# A minibinder interface on an Asgard 30 kDa subunit domain

The target was an Asgard group protein containing an NADH:ubiquinone oxidoreductase 30 kDa subunit domain.

Target sequence: MSDLKREQQVVDALKSHFGEKLLSIETTFPRRIDCTVKDPDHLEVFKFAKEKWKAWHLIAISSVDTPDGVIAAVYHFDIVPPHGTETAITLNLRVDAPNREKAEITSAVSVIPGAQFFERETHDLMGIYFKGHPQLDRLILPDDFPDNVHPLRKDFLLEIQKEEAAKKAARAARAKK

Starting minibinder, 63 residues: QLHFTKEELEEKFEKRSEFNFRVIYEIWVKKFGKDPKEAYEKFEKRFKKKKKRRQKYIDSFYQ

Co-folded model of the target and the binder:
Amino acid sequence: MSDLKREQQVVDALKSHFGEKLLSIETTFPRRIDCTVKDPDHLEVFKFAKEKWKAWHLIAISSVDTPDGVIAAVYHFDIVPPHGTETAITLNLRVDAPNREKAEITSAVSVIPGAQFFERETHDLMGIYFKGHPQLDRLILPDDFPDNVHPLRKDFLLEIQKEEAAKKAARAARAKK
Amino acid sequence: QLHFTKEELEEKFEKRSEFNFRVIYEIWVKKFGKDPKEAYEKFEKRFKKKKKRRQKYIDSFYQ
């Protein structure tokens, strides 16, 4: 294991500023910090990181659909070291949408304009509504793709798997005749 | 220096896009009965536009 000294310095700064607003924070791998906050605290974390480390590159937003039914967005955000020659550390900031049936997270676009297209994609695929987003129209799903279908949600994917298994069983039953 | 090289970031985005394209295309055709050729053409247009925007965004990191 590397000594994770740079990563721990970032963790310590976040803990000192945000305290209990960090629901969890850890660094177990080089150049990676995993952190969870409640909506809308991620906006203040981004503002702090931009001021403290000139961190303004959002790499991606990924989605989480846990076995427990929690829907979340994970913002993958690069923190540039103050002295410019070191490889950046990625802050993976998770924000849960507490109501799966009406999944909402405050949009980060007001703080990170580059979030715009990533948030639209996440809305299309996982059905997270980003409150305050200036244009939350479809980006990935074509306009005539069925409404209210969020194709990467696990319950929807399980339904598809069950339908395919039923079709296979029906074909096998006919062939037996 | 950023966490990923430009090439590493481009590859990560491409792999994610390919996976999403396959899953969504199959759902549209197999579950919702969309004509396979029309579905492919519509998704390819959208993913081409996304790829162009993504490349422009990536380029801004590595000037």

The site on the target comprised a strand running from H57 to S62, a helix bearing F117, F118 and E121, and a loop from R138 to P146 with acidic D143 and D144. The binder covered it with an N-terminal tail and two helices. Binding was never measured, and all structures and outcomes were computed. Each design was compared with the parent, meaning the best design up to that point.

## The acidic loop and the strand region

The first design changed R to E at position 46, in the binder's second helix. The arginine had formed a salt bridge with target D143, hydrogen-bonded to the L139 backbone and rested against L141 and P142. The predicted effect on binding was strongly unfavorable. No reliable pose emerged, plausibly because the acidic loop repelled the glutamate.

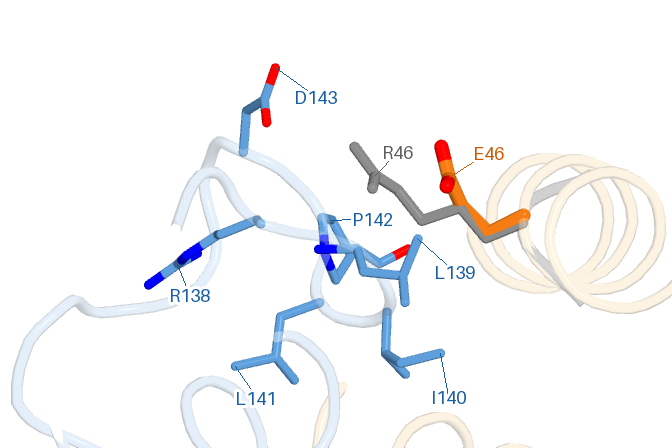
R to E at position 46 beside target R138 to D143, with the old side chain gray, the new one orange and target residues blue. Only one of the repeated predictions is pictured each time, with dashes for its possible hydrogen bonds; only those that persist from model to model count as bonds in the text.

In the tail, L to I at position 2 altered a residue lying against target H57. This variant was probably a weaker binder than the parent. Isoleucine kept that contact, but binder Q1 lost its backbone hydrogen bond to target A88, suggesting that branching near the backbone disturbed the tail.

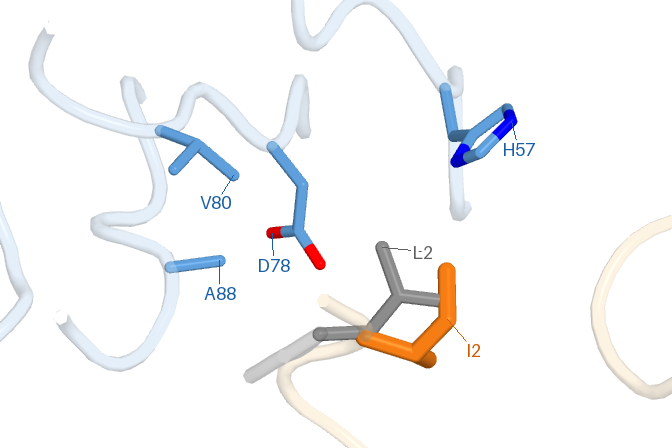
L to I at position 2, with target H57, D78, V80 and A88.

H to S at position 3 replaced a histidine that touched target R31 and hydrogen-bonded to D78 and the A88 backbone. The computed verdict was stabilizing, and this design became the parent. Serine kept its backbone bond to target D78 and added side-chain bonds to D78 and T90, which a small hydroxyl probably reached more easily.

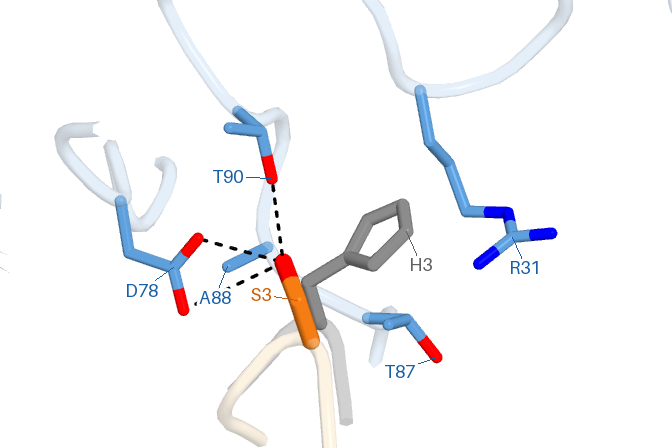
H to S at position 3, with target R31, D78, A88 and T90.

Y to D at position 57 removed a second-helix ring that lay against target G114 and F118 and hydrogen-bonded to the L58 backbone. The variant was predicted to bind more weakly. The pose shifted, with aspartate meeting target F117 and R120 while the tail lost backbone bonds. The new salt bridge to R120 apparently could not replace the ring.

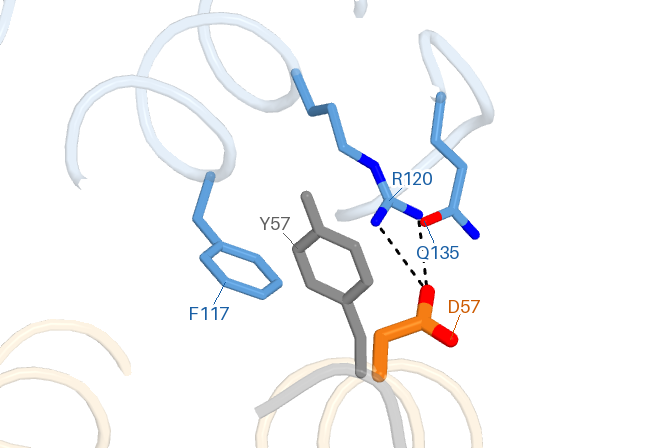
Y to D at position 57 near target F117 and R120, with the old binder laid onto the new pose.

## The target helix and the rim of the loop

N to F at position 20, in the first helix, replaced an asparagine that hydrogen-bonded to target E121 and touched L125. The prediction was strongly unfavorable. Phenylalanine contacted target E121, L125 and L152, but probably crowded the space and covered a carboxylate without offering it a polar partner.

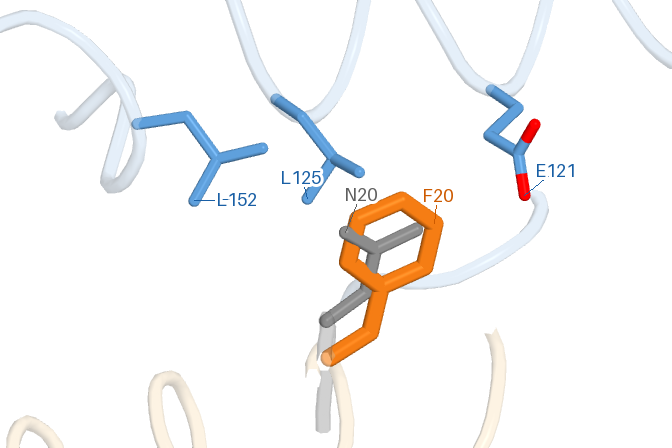
N to F at position 20, with target E121, L125 and L152.

The next design combined F to V at position 13, N to V at 20, F to V at 32 and R to Y at 46. The old residues had contacted, respectively, target F118, E121 and L125, P146 and V149, and the loop around D143. The variant was probably a much weaker binder than the parent. It could not be placed reliably, and no single substitution could be blamed.

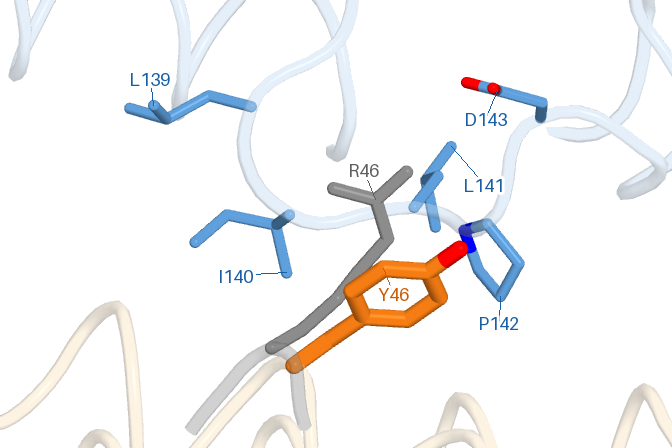
R to Y at position 46, with target L139 to D143.

K to F at position 34, between the binder's helices, replaced a lysine paired with target D144. The modelled effect was strongly destabilizing. Phenylalanine only grazed D144. A bulky ring may have suited this connecting loop poorly, although the contacts did not explain so large a loss.

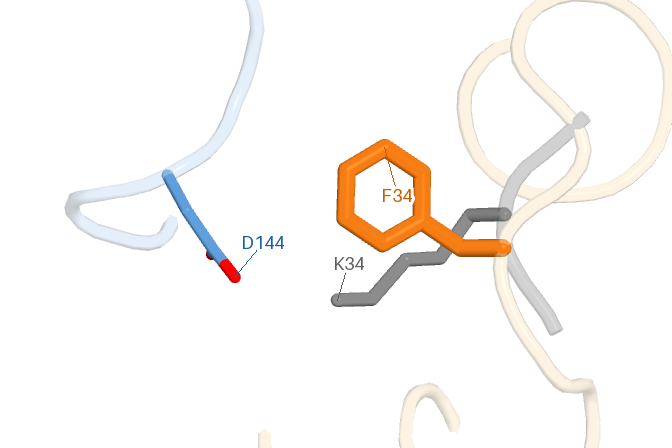
K to F at position 34, with target D144.

F to L at position 43 reduced a second-helix side chain resting on target P142. The variant was predicted to bind much more tightly and became the parent. Leucine still met P142, while binder I24 and R46 gained contact with target I140, and R46 bonded to the target R138 backbone. The smaller residue probably let the helices settle better around the loop.

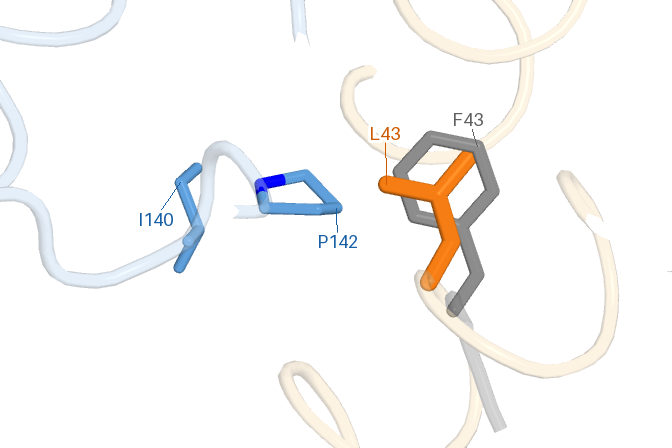
F to L at position 43, with target I140 and P142.

## The aromatic patch and its surroundings

Further along the second helix, one design joined R to L at positions 53 and 54, Y to H at 57 and F to L at 61. Binder R53 had touched target F117, R54 had lacked a steady partner, Y57 had met target L58 and F118, and F61 had met target H57. The prediction was favorable, and all four substitutions were carried forward.

Binder L53 and L61 kept the earlier contacts, while L54 and the new histidine both lay against target F117 and F118. The histidine also bonded to the target backbone at L58 and I59. Better nonpolar coverage of the aromatic patch was a plausible cause, though the individual contributions were not separated.

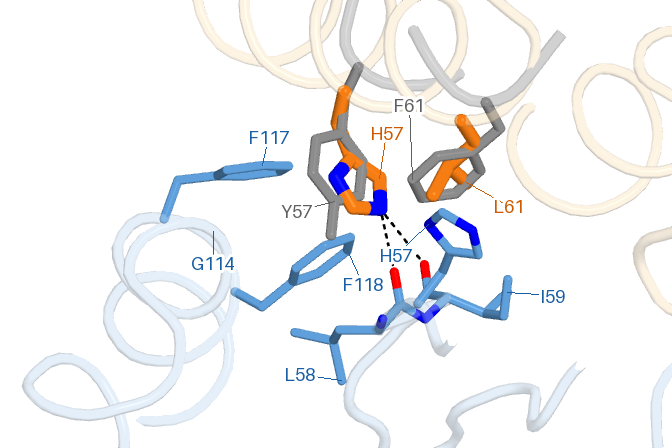
Y to H at position 57 and F to L at 61, with target H57, L58, I59, F117 and F118.

K to Y at position 50 replaced a lysine that paired with target E121 and lay along L139 and I140. The variant probably bound as well as the parent, which was retained. Tyrosine kept the packing, reached target F117 and hydrogen-bonded to E121, perhaps offsetting the lost salt bridge.

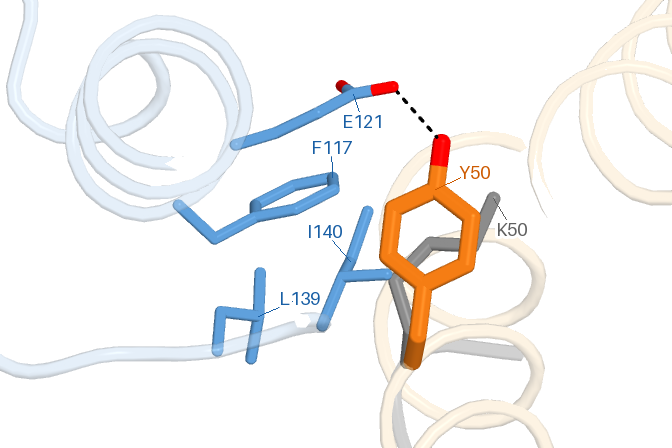
K to Y at position 50, with target F117, E121, L139 and I140.

K to Y at position 50 was then combined with E to K at 26, R to Q at 46 and H to Y at 57. In that order, the old residues had paired with target E121, grazed I160, gripped the acidic loop, and bridged the strand and aromatic patch. The computed verdict was neutral, leaving the parent unchanged. Binder K26 paired with target E164 but approached K167, and both tyrosines made hydrogen bonds. Binder Q46 lost the D143 salt bridge yet kept its packing and the L139 backbone bond, so that charge pair seemed dispensable in this combination.

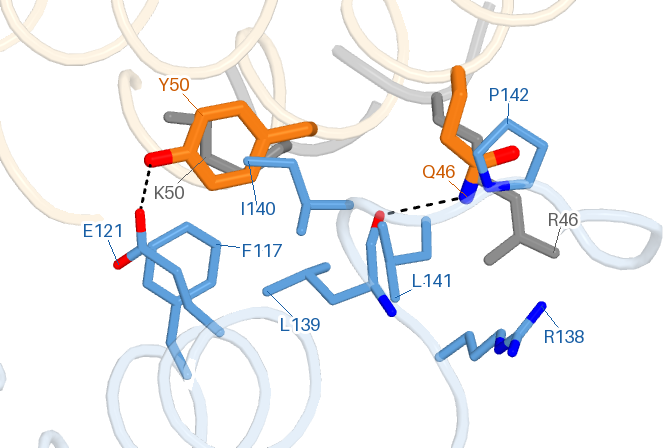
R to Q at position 46 and K to Y at 50, with target F117, E121 and R138 to P142.

N to A at position 20 shortened a residue that by now only brushed target E121, L125 and L152. Predicted binding was about the same, and asparagine was kept. Alanine lightly touched L125, and binder V23 gained contact with target L152. Small size seemed to matter more here than hydrogen bonding.

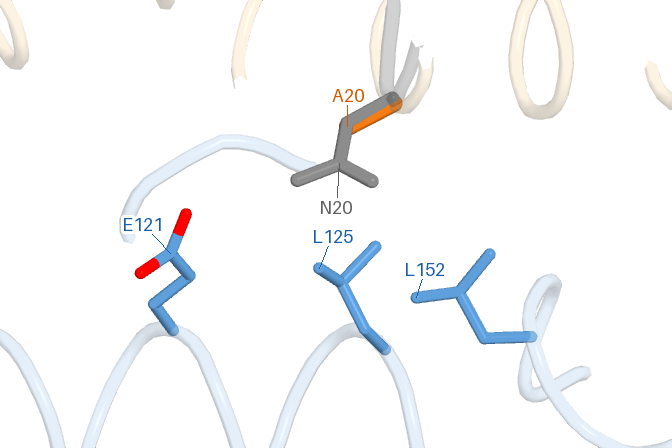
N to A at position 20, with target E121, L125 and L152.

Another design combined S to I at position 3, W to I at 28, R to V at 46 and L to Y at 53. Serine had bonded to target D78 and T90, tryptophan and arginine had held the acidic loop, and leucine had touched F117. The prediction was strongly unfavorable. Tyrosine still met F117, but positions 3 and 46 lost their polar bonds and position 28 lost contact with target D144. Loosening the tail and the loop contacts together may have been responsible.

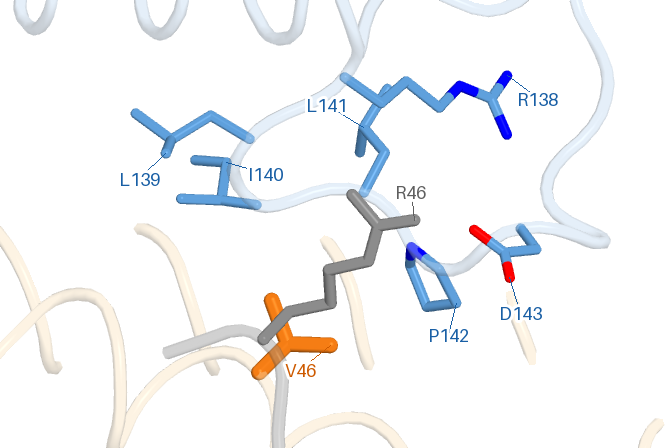
R to V at position 46, with target R138 to D143.

## The first binder helix and the acidic loop

R to N at position 16 replaced an arginine that paired with target E121 and bonded to the I61 backbone. The variant was probably an equally good binder and was not adopted. Asparagine found no steady partner, but binder K50 gained packing against E121, which may have compensated.

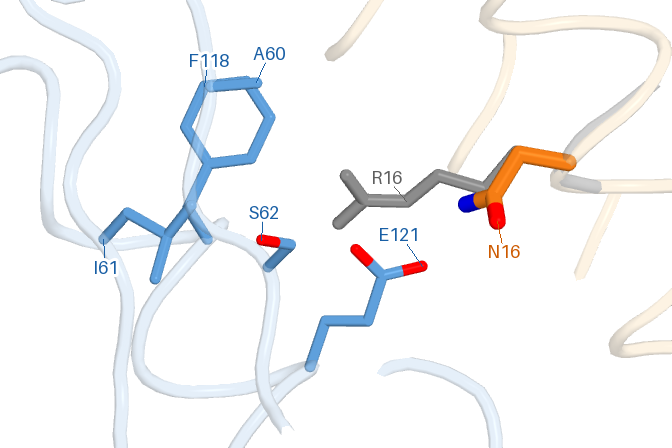
R to N at position 16, with target I61, F118 and E121.

K to L at position 34 again removed the lysine paired with target D144. The modelled effect was neutral, and the parent stood. Leucine made no lasting target contact, implying that the earlier penalty arose from phenylalanine or from that earlier parent, more than from the missing salt bridge.

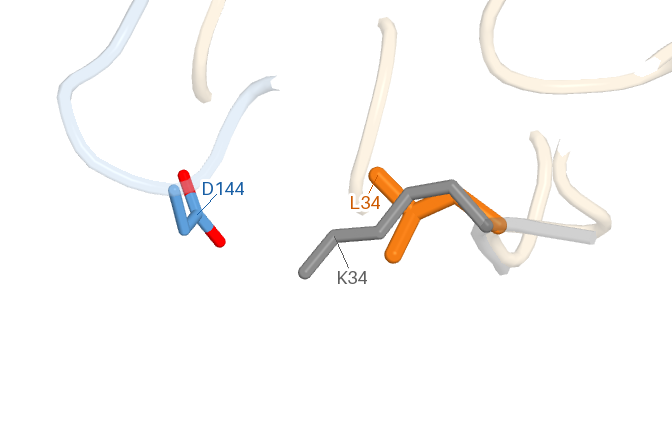
K to L at position 34, with target D144.

K to R at position 30 exchanged a lysine lying near the similarly charged target K167. The two designs were predicted to bind alike, so lysine stayed. Arginine remained near K167, presumably leaving any repulsion unchanged.

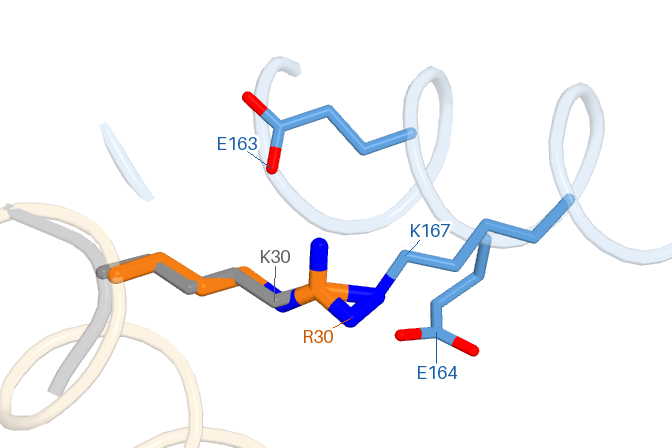
K to R at position 30, with target E163, E164 and K167.

W to I at position 28, now made alone, removed a ring lying against target P142, D144 and F145. The prediction was neutral, and tryptophan was retained. Isoleucine still met P142 and F145, while binder I27 and F32 also reached F145, probably making up for the lost bulk.

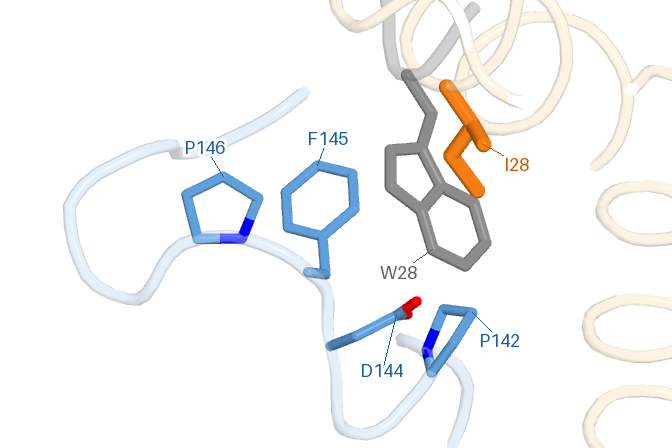
W to I at position 28, with target P142, D144 and F145.

R to K at position 46 replaced the arginine bonded to target D143 and the backbone of R138, L139 and L141. The variant probably bound as well as the parent, which was kept. Lysine lost the backbone bonds but preserved the salt bridge and the packing along target I140 to P142, which apparently sufficed.

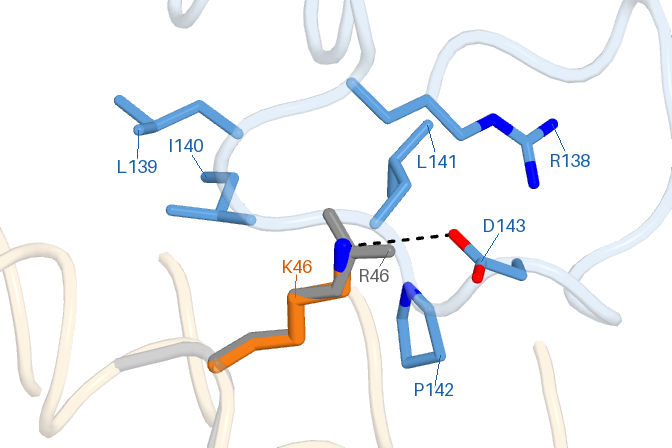
R to K at position 46, with target R138 to D143.

F to M at position 32 altered a residue resting on target P146 and V149. The computed verdict was neutral, and phenylalanine remained. Methionine made the same contacts, suggesting that a flexible nonpolar chain could stand in for the ring.

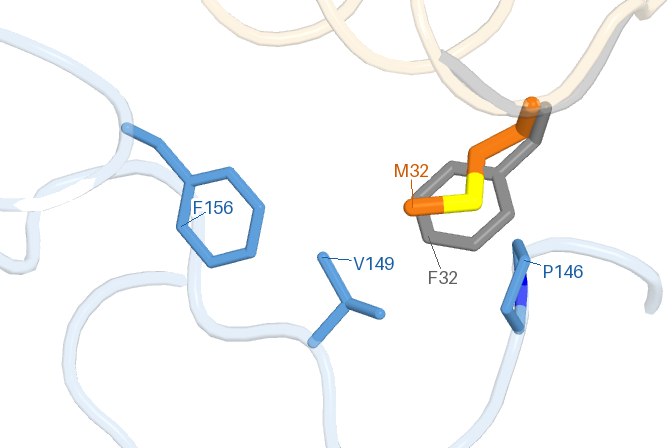
F to M at position 32, with target P146, V149 and F156.

## The interface as a whole

The best design carried S3, L43, L53, L54, H57 and L61. Its interface was modelled with confidence, and it was predicted to bind far better than the starting design.

Final sequence: QLSFTKEELEEKFEKRSEFNFRVIYEIWVKKFGKDPKEAYEKLEKRFKKKKKLLQKHIDSLYQ

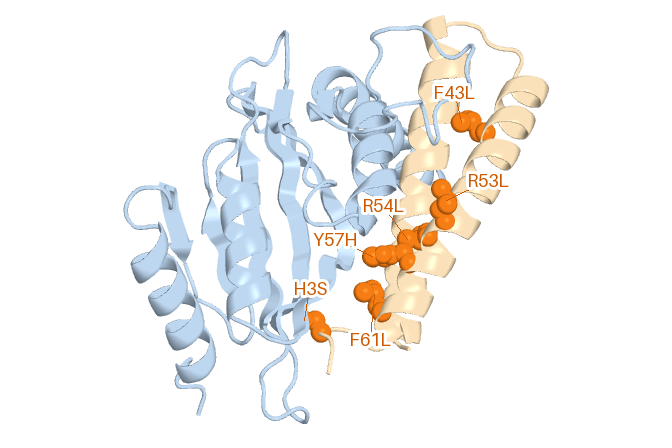
The final complex, with the target pale blue, the binder pale orange and side chains that differ from the start as orange spheres.

The predictions favored a binder that held three regions of the target. At the strands, they preferred leucine at binder position 2 and a small hydroxyl at 3, facing target D78 and T90. Around target F117 and F118 and the adjacent strand, they favored leucines at 53, 54 and 61 as a group, together with a hydrogen-bonding ring at 57. At the acidic loop, they favored leucine over phenylalanine at 43 and a long polar side chain at 46, either arginine or lysine, with glutamine tolerated in one combination.

Binder positions 16, 28, 30, 32 and 50 each accepted an alternative without predicted gain, as did 20 with alanine and 34 with leucine. The choices to avoid, according to the predictions, were acidic residues at 46 or 57, isoleucine at 2, and a bulky phenylalanine at 20 or 34.